# Fitting an antibody Fv to an Imm8 family immunity protein

This site poses a mixed chemical problem: aromatic side chains and polar backbone groups lie along the target's strands, with acidic patches and an arginine nearby. A binder has to cover the nonpolar surface while offering partners to the polar groups it shields from water. The target is an Imm8 family immunity protein from Paenibacillaceae, and the binder is an antibody Fv. All structures and binding effects here are computed, and none has been tested experimentally.

Target sequence: MMIVPVLKETHTFYEPEFEDDFCISVVADIGIQDSDGADQFYFSVISPIALKKLLEEDQIISGRGYLISSKFNLELVRAQISKMLTECIRPTWEEAAQAINRHLCWEYDNIQYETLDEALEKISEQK

Starting Fv: VH: QVQLVQSGAEVKKPGASVKVSCKAFGYNFTQSYIHWVRQAPGQGLEWVGWIKISSGNTNYAQKFQGRVTMTRDTSISTAYMELSRLRSDDTAVYYCARQLHLFPILNIWGQGTMVTVSS VL: DIQMTQSPSSVSASVGDRVTIACRASESIKQNLNWYQQRPGKAPQLLIYAAKYLQSGVPSRFSGSGSGTDFTLTINSLQPEDFATYYCQQAYSDSWTFGGGTKLEIK

The two are predicted to dock like this:
């Protein structure tokens, strides 16, 4: 009846070179509990030092698609994603994926919309 | 559906400039990079550079430094690549491709724009 | 720039065959290597990322391996739709580069 999204895998391109200065790109393979298959959701795990560097470049950044962490620990990342997924149980996969998409970047984000993210981004650009 | 739609084919003379557009549909354009990759007839893929849509920051392959300019207009979700001082060896199909967020893959590609440079 | 060398430049094979394509980087790129498939007249499509992970929707007969400088793409039990050109691409440095491509032809 309800779609329960679960984390299947996480993948990264590399390990952080520095313990306290990193920005690691991660993909989460998230699918339906007890079913094969998954969609990809992109995000970054970013240290405070790397975040400060990024803010010097962009001045204001939407928080969507970022997990801020003092050290890179993939098990803690997986646990945080799994915790988030408990809030994303919906009647259909599309609705669950859209709920996940509020936090992570869904590979099939296909909604023509003024999202909360777009509204926040406009506000952020003004500050 | 996520899609990149590029402007039509161009025929140019040596020394001219060309500007190719790439319009994005179905995703948050400002949380992406647009890369440009070209392919001369019968040849392989060649990376030209990227533009970070949120900031407008660019990074170009050394070969194109000084001849390429990448821009975007976020109000119409469109990226542009302009190549100046065209030569016959710039004849190629030019693709735009999306990198969503910081994950370093090109998972959505435009249909390509043929640019022909001949006298 | 980091140079990416693919071999062979072409390979002939039959449906059902197993094919291996190699890619070598001029310096270590760790696992920052992607594979793309390009069918004739079409835009490239992402096949494998980070050396070994399949992109969404890619059949399990494709696999990738390697790290550092030496990488391989393997296709088990070739299908008719697999006859295409394959490119490796490094995303380690600020300036991305593609390999020269490997054309996979029907024998």
């Amino acid at each position: 009846m309800m779609i329960v999204p679960v984390l299947k895998e996480t993948h990264t391109f590399y390990e952080p070179e520095f313990e306290d200065d990193f920005c690691i790109s991660v993909v989460a393979d998230i699918g339906i509990q007890d079913s094969d298959g998954a969609d990809q959701f992109y995000f970054s795990v970013i240290s405070p030092i790397a975040l400060k560097k990024l803010l010097e470049e962009d001045q204001i950044i939407s928080g969507r698609g970022y997990l801020i962490s003092s050290k890179f620990n993939l098990e803690l990342v997986r646990a945080q994603i799994s915790k988030m997924l408990t809030e994303c149980i919906r009647p259909t996969w599309e609705e669950a994926a859209q709920a996940i998409n509020r936090h992570l970047c869904w590979e099939y984000d296909n909604i023509q919309y003024e999202t909360l993210d777009e509204a926040l981004e406009k506000i952020s650009e003004q500050k | 559906q996520v899609q990149l739609v590029q402007s039509g084919a161009e025929v140019k003379k040596p020394g001219a400039s060309v500007k190719v557009s790439c319009k994005a549909f179905g995703y948050n354009f400002t949380q992406s990079y647009i890369h440009w990759v070209r392919q001369a007839p019968g040849q392989g893929l060649e990376w030209v550079g990227w533009i970070k849509i949120s900031s407008g920051n660019t990074n170009y392959a050394q070969k194109f430094q000084g001849r390429v300019t990448m821009t975007r207009d976020t109000s119409i979700s469109t990226a542009y690549m302009e190549l100046s001082r065209l030569r016959s060896d710039d004849t190629a199909v030019y693709y735009c491709a999306r990198q969503l967020h910081l994950f370093p893959i090109l998972n959505i590609w435009g249909q390509g724009t043929m640019v022909t440079v001949s006298s | 720039d980091i140079q990416m060398t693919q071999s062979p430049s072409s390979v002939s094979a039959s449906v059902g065959d197993r094919v291996t394509i190699a890619c070598r980087a001029s310096e270590s790129i760790k696992q920052n290597l992607n594979w793309y498939q390009q069918r004739p007249g079409k835009a490239p499509q992402l096949l494998i990322y980070a050396a070994k992970y399949l992109q969404s929707g890619v059949p399990s007969r494709f696999s990738g391996s390697g790290s550092g400088t030496d990488f391989t793409l393997t296709i088990n039990s070739l299908q008719p739709e697999d006859f295409a050109t394959y490119y490796c691409q490094q995303a380690y440095s600020d300036s991305w580069t593609f390999g020269g491509g490997t054309k996979l032809e029907i024998k």

Numbering is sequential along each chain. Binder residues carry VH or VL, and unprefixed residues belong to the target. The reference is the best design so far, initially the starting Fv.

At the outset, CDR-H3 lies across target F13, V27, Y42 and Y66. VH K52 pairs with E57 and D58, while VL Y49 and VL A50 rest against F13.

## Candidate 1: VH L102→H

Bearing VH L102→H, the binder is predicted to bind the target more strongly. The leucine rests against Y66 and hydrogen-bonds to S25 through its backbone. Histidine keeps both interactions and adds a hydrogen bond to Y66, so its polar ring probably suits the tyrosine better. Elsewhere, VH F25 meets T115. This becomes the reference.

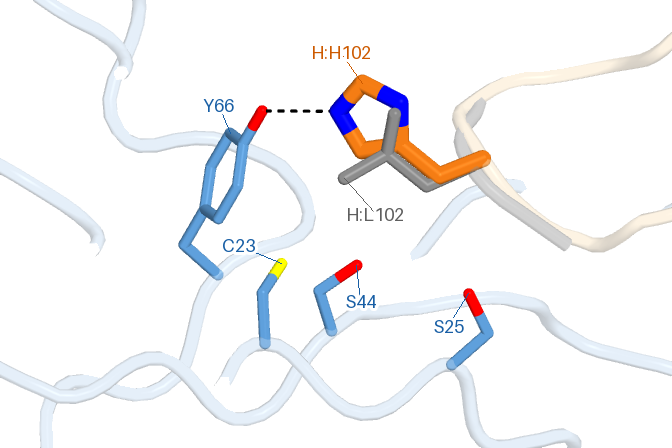
VH L102→H near target C23, S25, S44 and Y66, with the old side chain gray, the new one orange and target residues blue. These views use one predicted model apiece and draw its polar contacts as dashes; the discussion ignores those that don't recur across predictions.

## Candidate 2: VH Q31→R

In this model, VH Q31→R appears to leave the binder worse at binding the target. Glutamine offers R64 a neutral hydrogen-bond partner. Arginine lies against R64 and bonds to its backbone, but brings positive charges close together, a plausible source of the penalty. The bond from VH S55 to E57 also disappears. The reference stands.

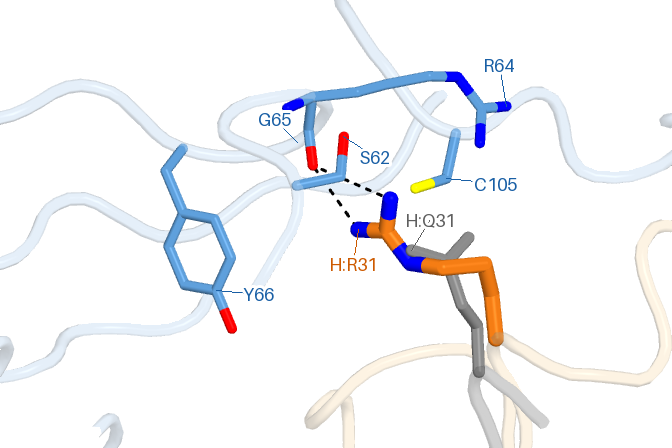
VH Q31→R beside target S62, R64, G65 and Y66.

## Candidate 3: VH S55→N

VH S55→N appears inconsequential for predicted binding. Serine hydrogen-bonds to E57, whereas asparagine bonds to neighboring D58. VH Y27 gains a backbone bond with D109, but VH S54 loses its bond to D58 and VL Y49 its bond to Q40. The exchanges seem roughly to cancel, and the replacement is not adopted.

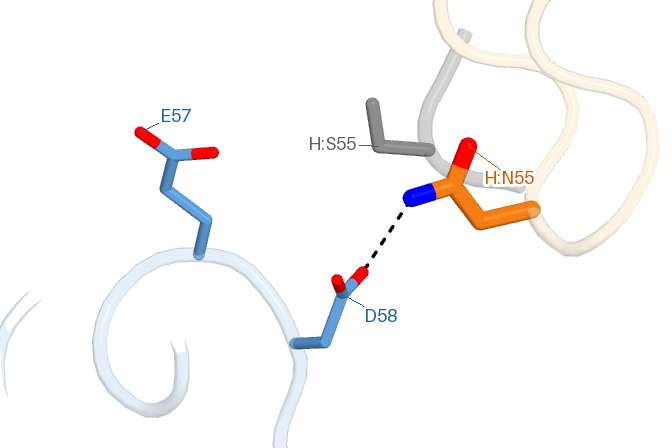
VH S55→N beside target E57 and D58.

## Candidate 4: VH N28→D + VH K52→R

With VH N28→D + VH K52→R, the binder is expected to hold the target more strongly. Aspartate retains the asparagine's backbone bond to D109 and adds a salt bridge to R64. Arginine pairs only with D58, where lysine also reaches E57. VL K30 gains a salt bridge to E17. Better charge matching is a reasonable explanation, though neither replacement is tested alone. Both enter the reference.

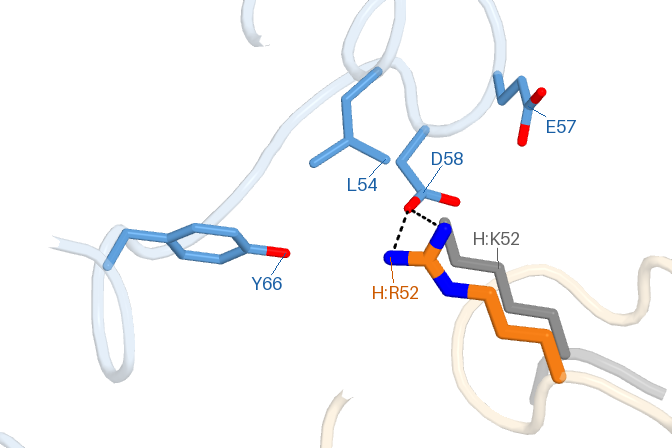
VH K52→R near target L54, E57, D58 and Y66.

## Candidate 5: VH S55→N + VH H101→R + VH F103→H + VH I105→F

As modeled, VH S55→N + VH H101→R + VH F103→H + VH I105→F leaves the binder better at binding. VH N55 bonds to D58, which the serine only grazes. VH R101 gives up the histidine's broad packing and its bonds to S44 and G65, staying against Y66 and bonding to the backbone of S62 and R64.

VH H103 loses the phenylalanine's contact with F13 and V27 but hydrogen-bonds to the backbone of V26 and F43. VH F105 covers V27 as well as the isoleucine's partners, F13 and Y42. The loop may thus satisfy polar strand atoms while keeping nonpolar surface covered. Credit belongs to the set, and all four are carried forward.

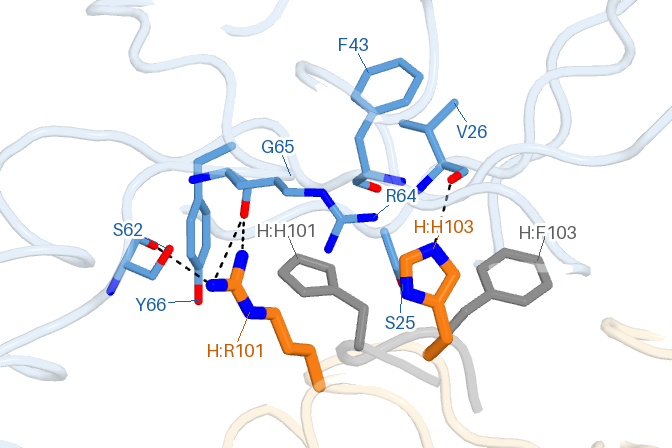
VH F103→H and VH H101→R among target V26, F43, S62, R64 and Y66.

## Candidate 6: VL A50→I

VL A50→I appears severely detrimental to computed binding. Alanine touches F13, and isoleucine reaches T12 too. Across the interface, VH R101 leaves S62, R64 and Y66 for a salt bridge with D58. A branched side chain may be too bulky here and shift how the Fv sits, although the contacts alone do not explain so large a loss. Alanine stays.

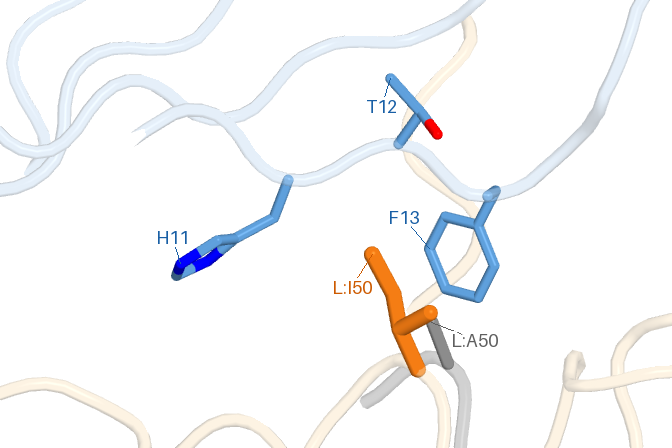
VL A50→I against target H11, T12 and F13.

## Candidate 7: VL Q31→I + VL N32→L

Carrying VL Q31→I + VL N32→L, the binder has about the same predicted binding strength. The polar originals only brush the target, whereas isoleucine settles against F13 and leucine against F13 and Y14. VH R101 again turns to D58, so that switch need not bring a net loss. The added nonpolar contact yields no clear advantage, and the reference is unchanged.

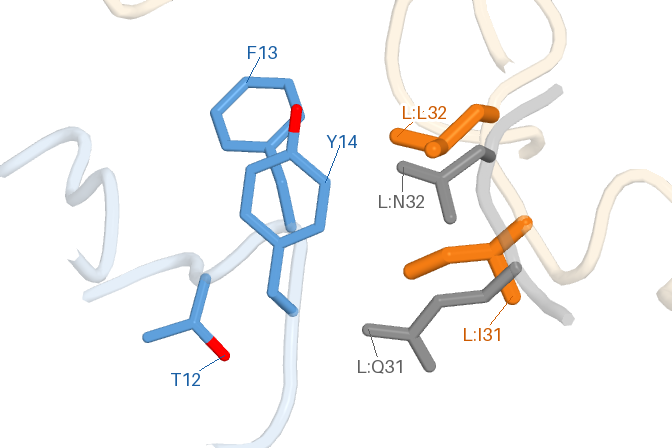
VL Q31→I and VL N32→L beside target T12, F13 and Y14.

## Candidate 8: VH Y27→R + VL Y49→F

In this model, VH Y27→R + VL Y49→F appears to make binding worse. VH R27 adds a salt bridge to D109, which the tyrosine simply leans on, but also approaches the positive R64. VL F49 still covers F13 and V27, yet without a hydroxyl it loses the hydrogen bonds to H11 and Q40. Repulsion, lost bonds or both could be responsible. Neither replacement is kept.

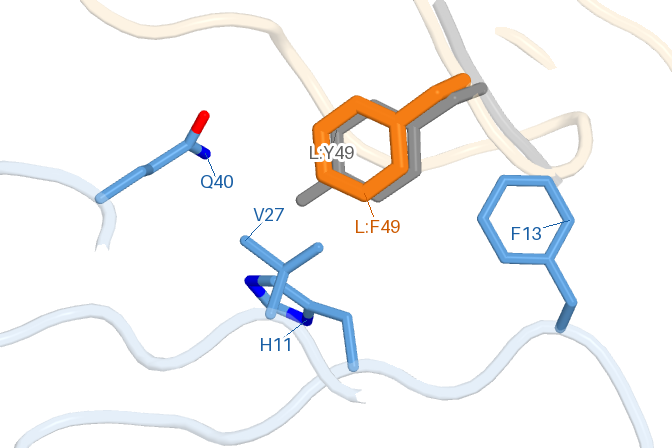
VL Y49→F among target H11, F13, V27 and Q40.

## Candidate 9: VL A50→V + VL Y53→S

VL A50→V + VL Y53→S appears highly damaging to predicted binding. Valine contacts F13 just as alanine does. Serine cannot maintain the tyrosine's contact with H11, and VL Y49 also loses its bond to that histidine. Crowding at VL position 50 would agree with candidate 6, but uncovering H11 may contribute. The reference is retained.

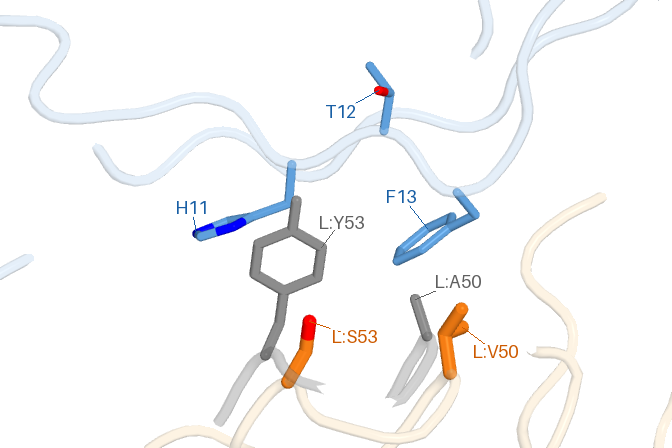
VL A50→V and VL Y53→S near target H11, T12 and F13.

## Candidate 10: VH R52→Y + VH R101→V + VH H102→V + VL L54→Q

Bearing VH R52→Y + VH R101→V + VH H102→V + VL L54→Q, the binder is predicted to bind far less strongly. Its placement is too uncertain to describe new contacts. In the reference, VH R52 pairs with E57 and D58, VH R101 bonds to target backbone, VH H102 bonds to Y66, and the VL L54 backbone bonds to Q40. Removing those VH side chains together plausibly unseats the Fv. The set is discarded.

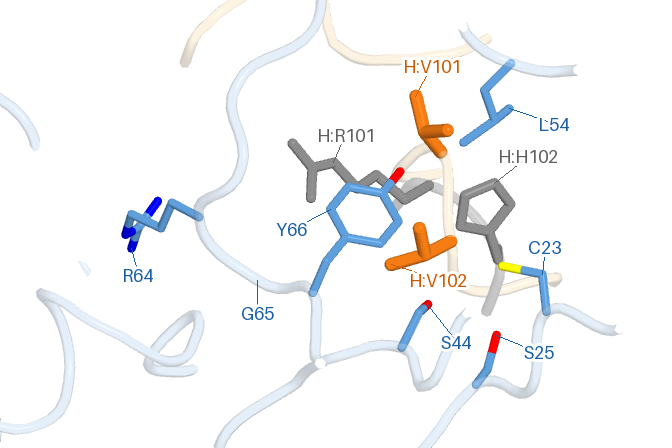
VH H102→V and VH R101→V with target S25, R64, G65 and Y66.

## Candidate 11: VH F105→M + VL Q31→N + VL N32→L + VL Y53→N

The model suggests that VH F105→M + VL Q31→N + VL N32→L + VL Y53→N leaves a weaker binder. Methionine keeps the ring's contacts with F13 and Y42 but misses V27. VL N31 gains a bond to the F13 backbone, VL L32 covers F13 and Y14, and VL N53 adds a bond to H11. These gains may not offset the lost V27 contact and the hydrogen bonds lost by VH N55 and VH R101. The reference holds.

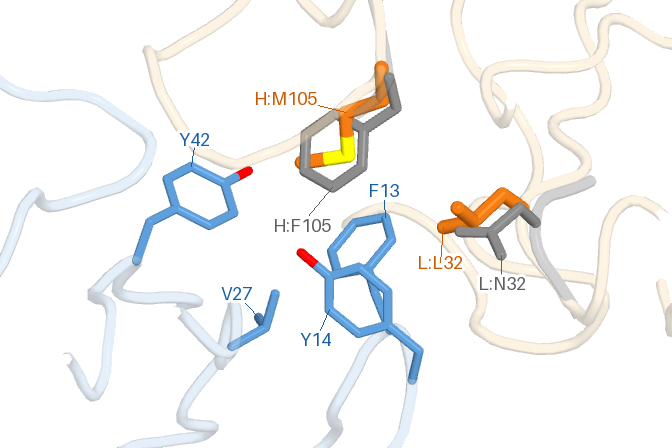
VH F105→M and VL N32→L near target F13, Y14, V27 and Y42.

## Candidate 12: VH G26→E + VL N32→D

VH G26→E + VL N32→D appears detrimental to modeled binding. Both originals make only glancing contact. Glutamate now rests on N110, and aspartate lies against Y14 and bonds to it. VH L100 leaves C105, and VH R101 swings to D58. Extra negative charge near an acidic target, or the loss of glycine's flexibility, could be costly, but the contacts do not settle the cause. Both are dropped.

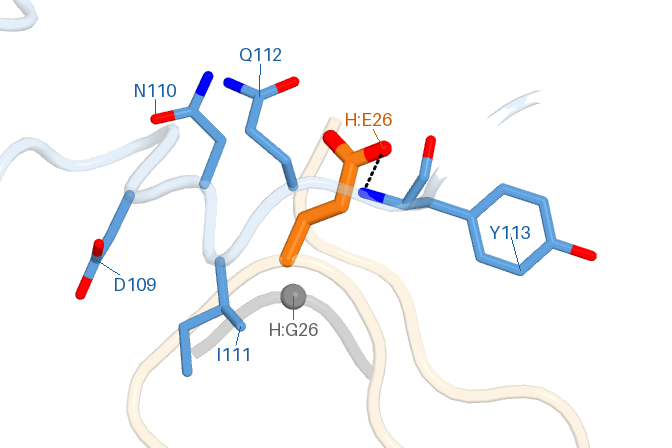
VH G26→E beside target D109, N110, I111, Q112 and Y113.

## Candidate 13: VH R101→H + VH F105→I + VL Q31→N + VL Y53→N

With VH R101→H + VH F105→I + VL Q31→N + VL Y53→N, binding is expected to weaken. The restored histidine bonds to S44 and the G65 backbone instead of S62 and R64. Isoleucine keeps F13 but loses V27 and Y42. VL N31 gains bonds to the backbone from T12 to Y14, and VL N53 bonds to H11 as VL Y49 releases it. The VH reversions may matter, but both VL replacements also occur in candidate 11, so blame remains unresolved. Nothing is carried forward.

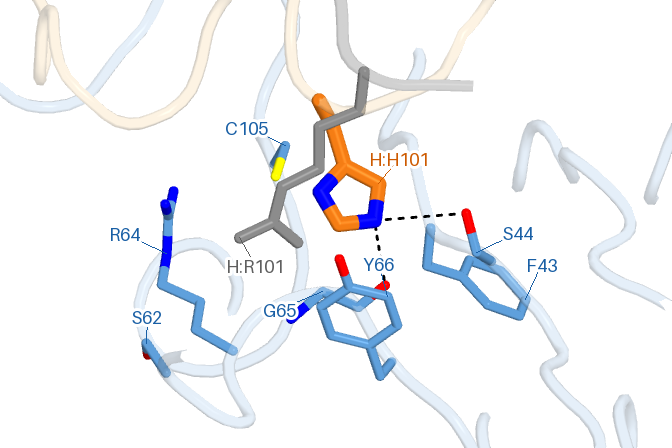
VH R101→H among target S44, S62, R64, G65 and Y66.

## Candidate 14: VH N55→R + VH H102→F + VL Y49→N + VL A50→M

In this model, VH N55→R + VH H102→F + VL Y49→N + VL A50→M appears to leave the binder much worse at binding. No reliable bound arrangement emerges. The replaced side chains supply hydrogen bonds to D58, Y66, H11 and Q40, along with packing around F13. Enlarging VL A50 again accompanies a large loss, though its share is unknown. The reference remains.

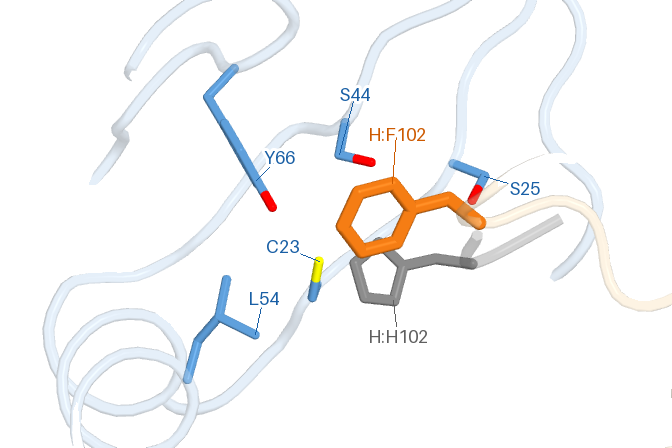
VH H102→F with target C23, S25, L54 and Y66.

## The resulting design

Candidate 5 is the best overall, with predicted binding far better than the starting Fv's. It carries VH N28→D + VH K52→R + VH S55→N + VH H101→R + VH L102→H + VH F103→H + VH I105→F, with VL unchanged.

Final Fv: VH: QVQLVQSGAEVKKPGASVKVSCKAFGYDFTQSYIHWVRQAPGQGLEWVGWIRISNGNTNYAQKFQGRVTMTRDTSISTAYMELSRLRSDDTAVYYCARQLRHHPFLNIWGQGTMVTVSS VL: DIQMTQSPSSVSASVGDRVTIACRASESIKQNLNWYQQRPGKAPQLLIYAAKYLQSGVPSRFSGSGSGTDFTLTINSLQPEDFATYYCQQAYSDSWTFGGGTKLEIK

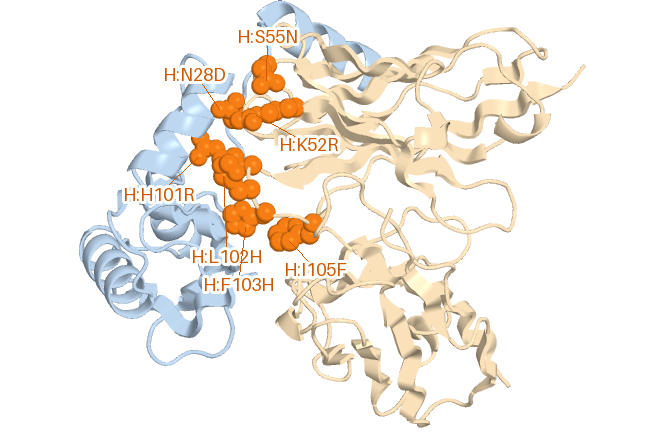
The final complex, with the target pale blue, the binder pale orange and side chains that differ from the start as orange spheres.

## What this target wants from a binder

The predictions favor a CDR-H3 that combines packing with hydrogen bonding. The clearest evidence is VH H102, a polar ring against Y66. Supported as part of a group are VH R101 and VH H103, which bond to target backbone, and aromatic VH F105, which spans F13, V27 and Y42. Nearby, the favored design meets the acidic E57 and D58 patch with positive VH R52 and polar VH S54 and VH N55.

On VL, the predictions favor a small residue at position 50 beside F13 and, less directly, tyrosines at positions 49 and 53 around H11. They disfavor bulk at VL position 50, positive charge at VH positions 27 or 31 near R64, and removing several polar anchors at once. Extra contacts from VL positions 31 and 32 bring no predicted gain in any combination tried.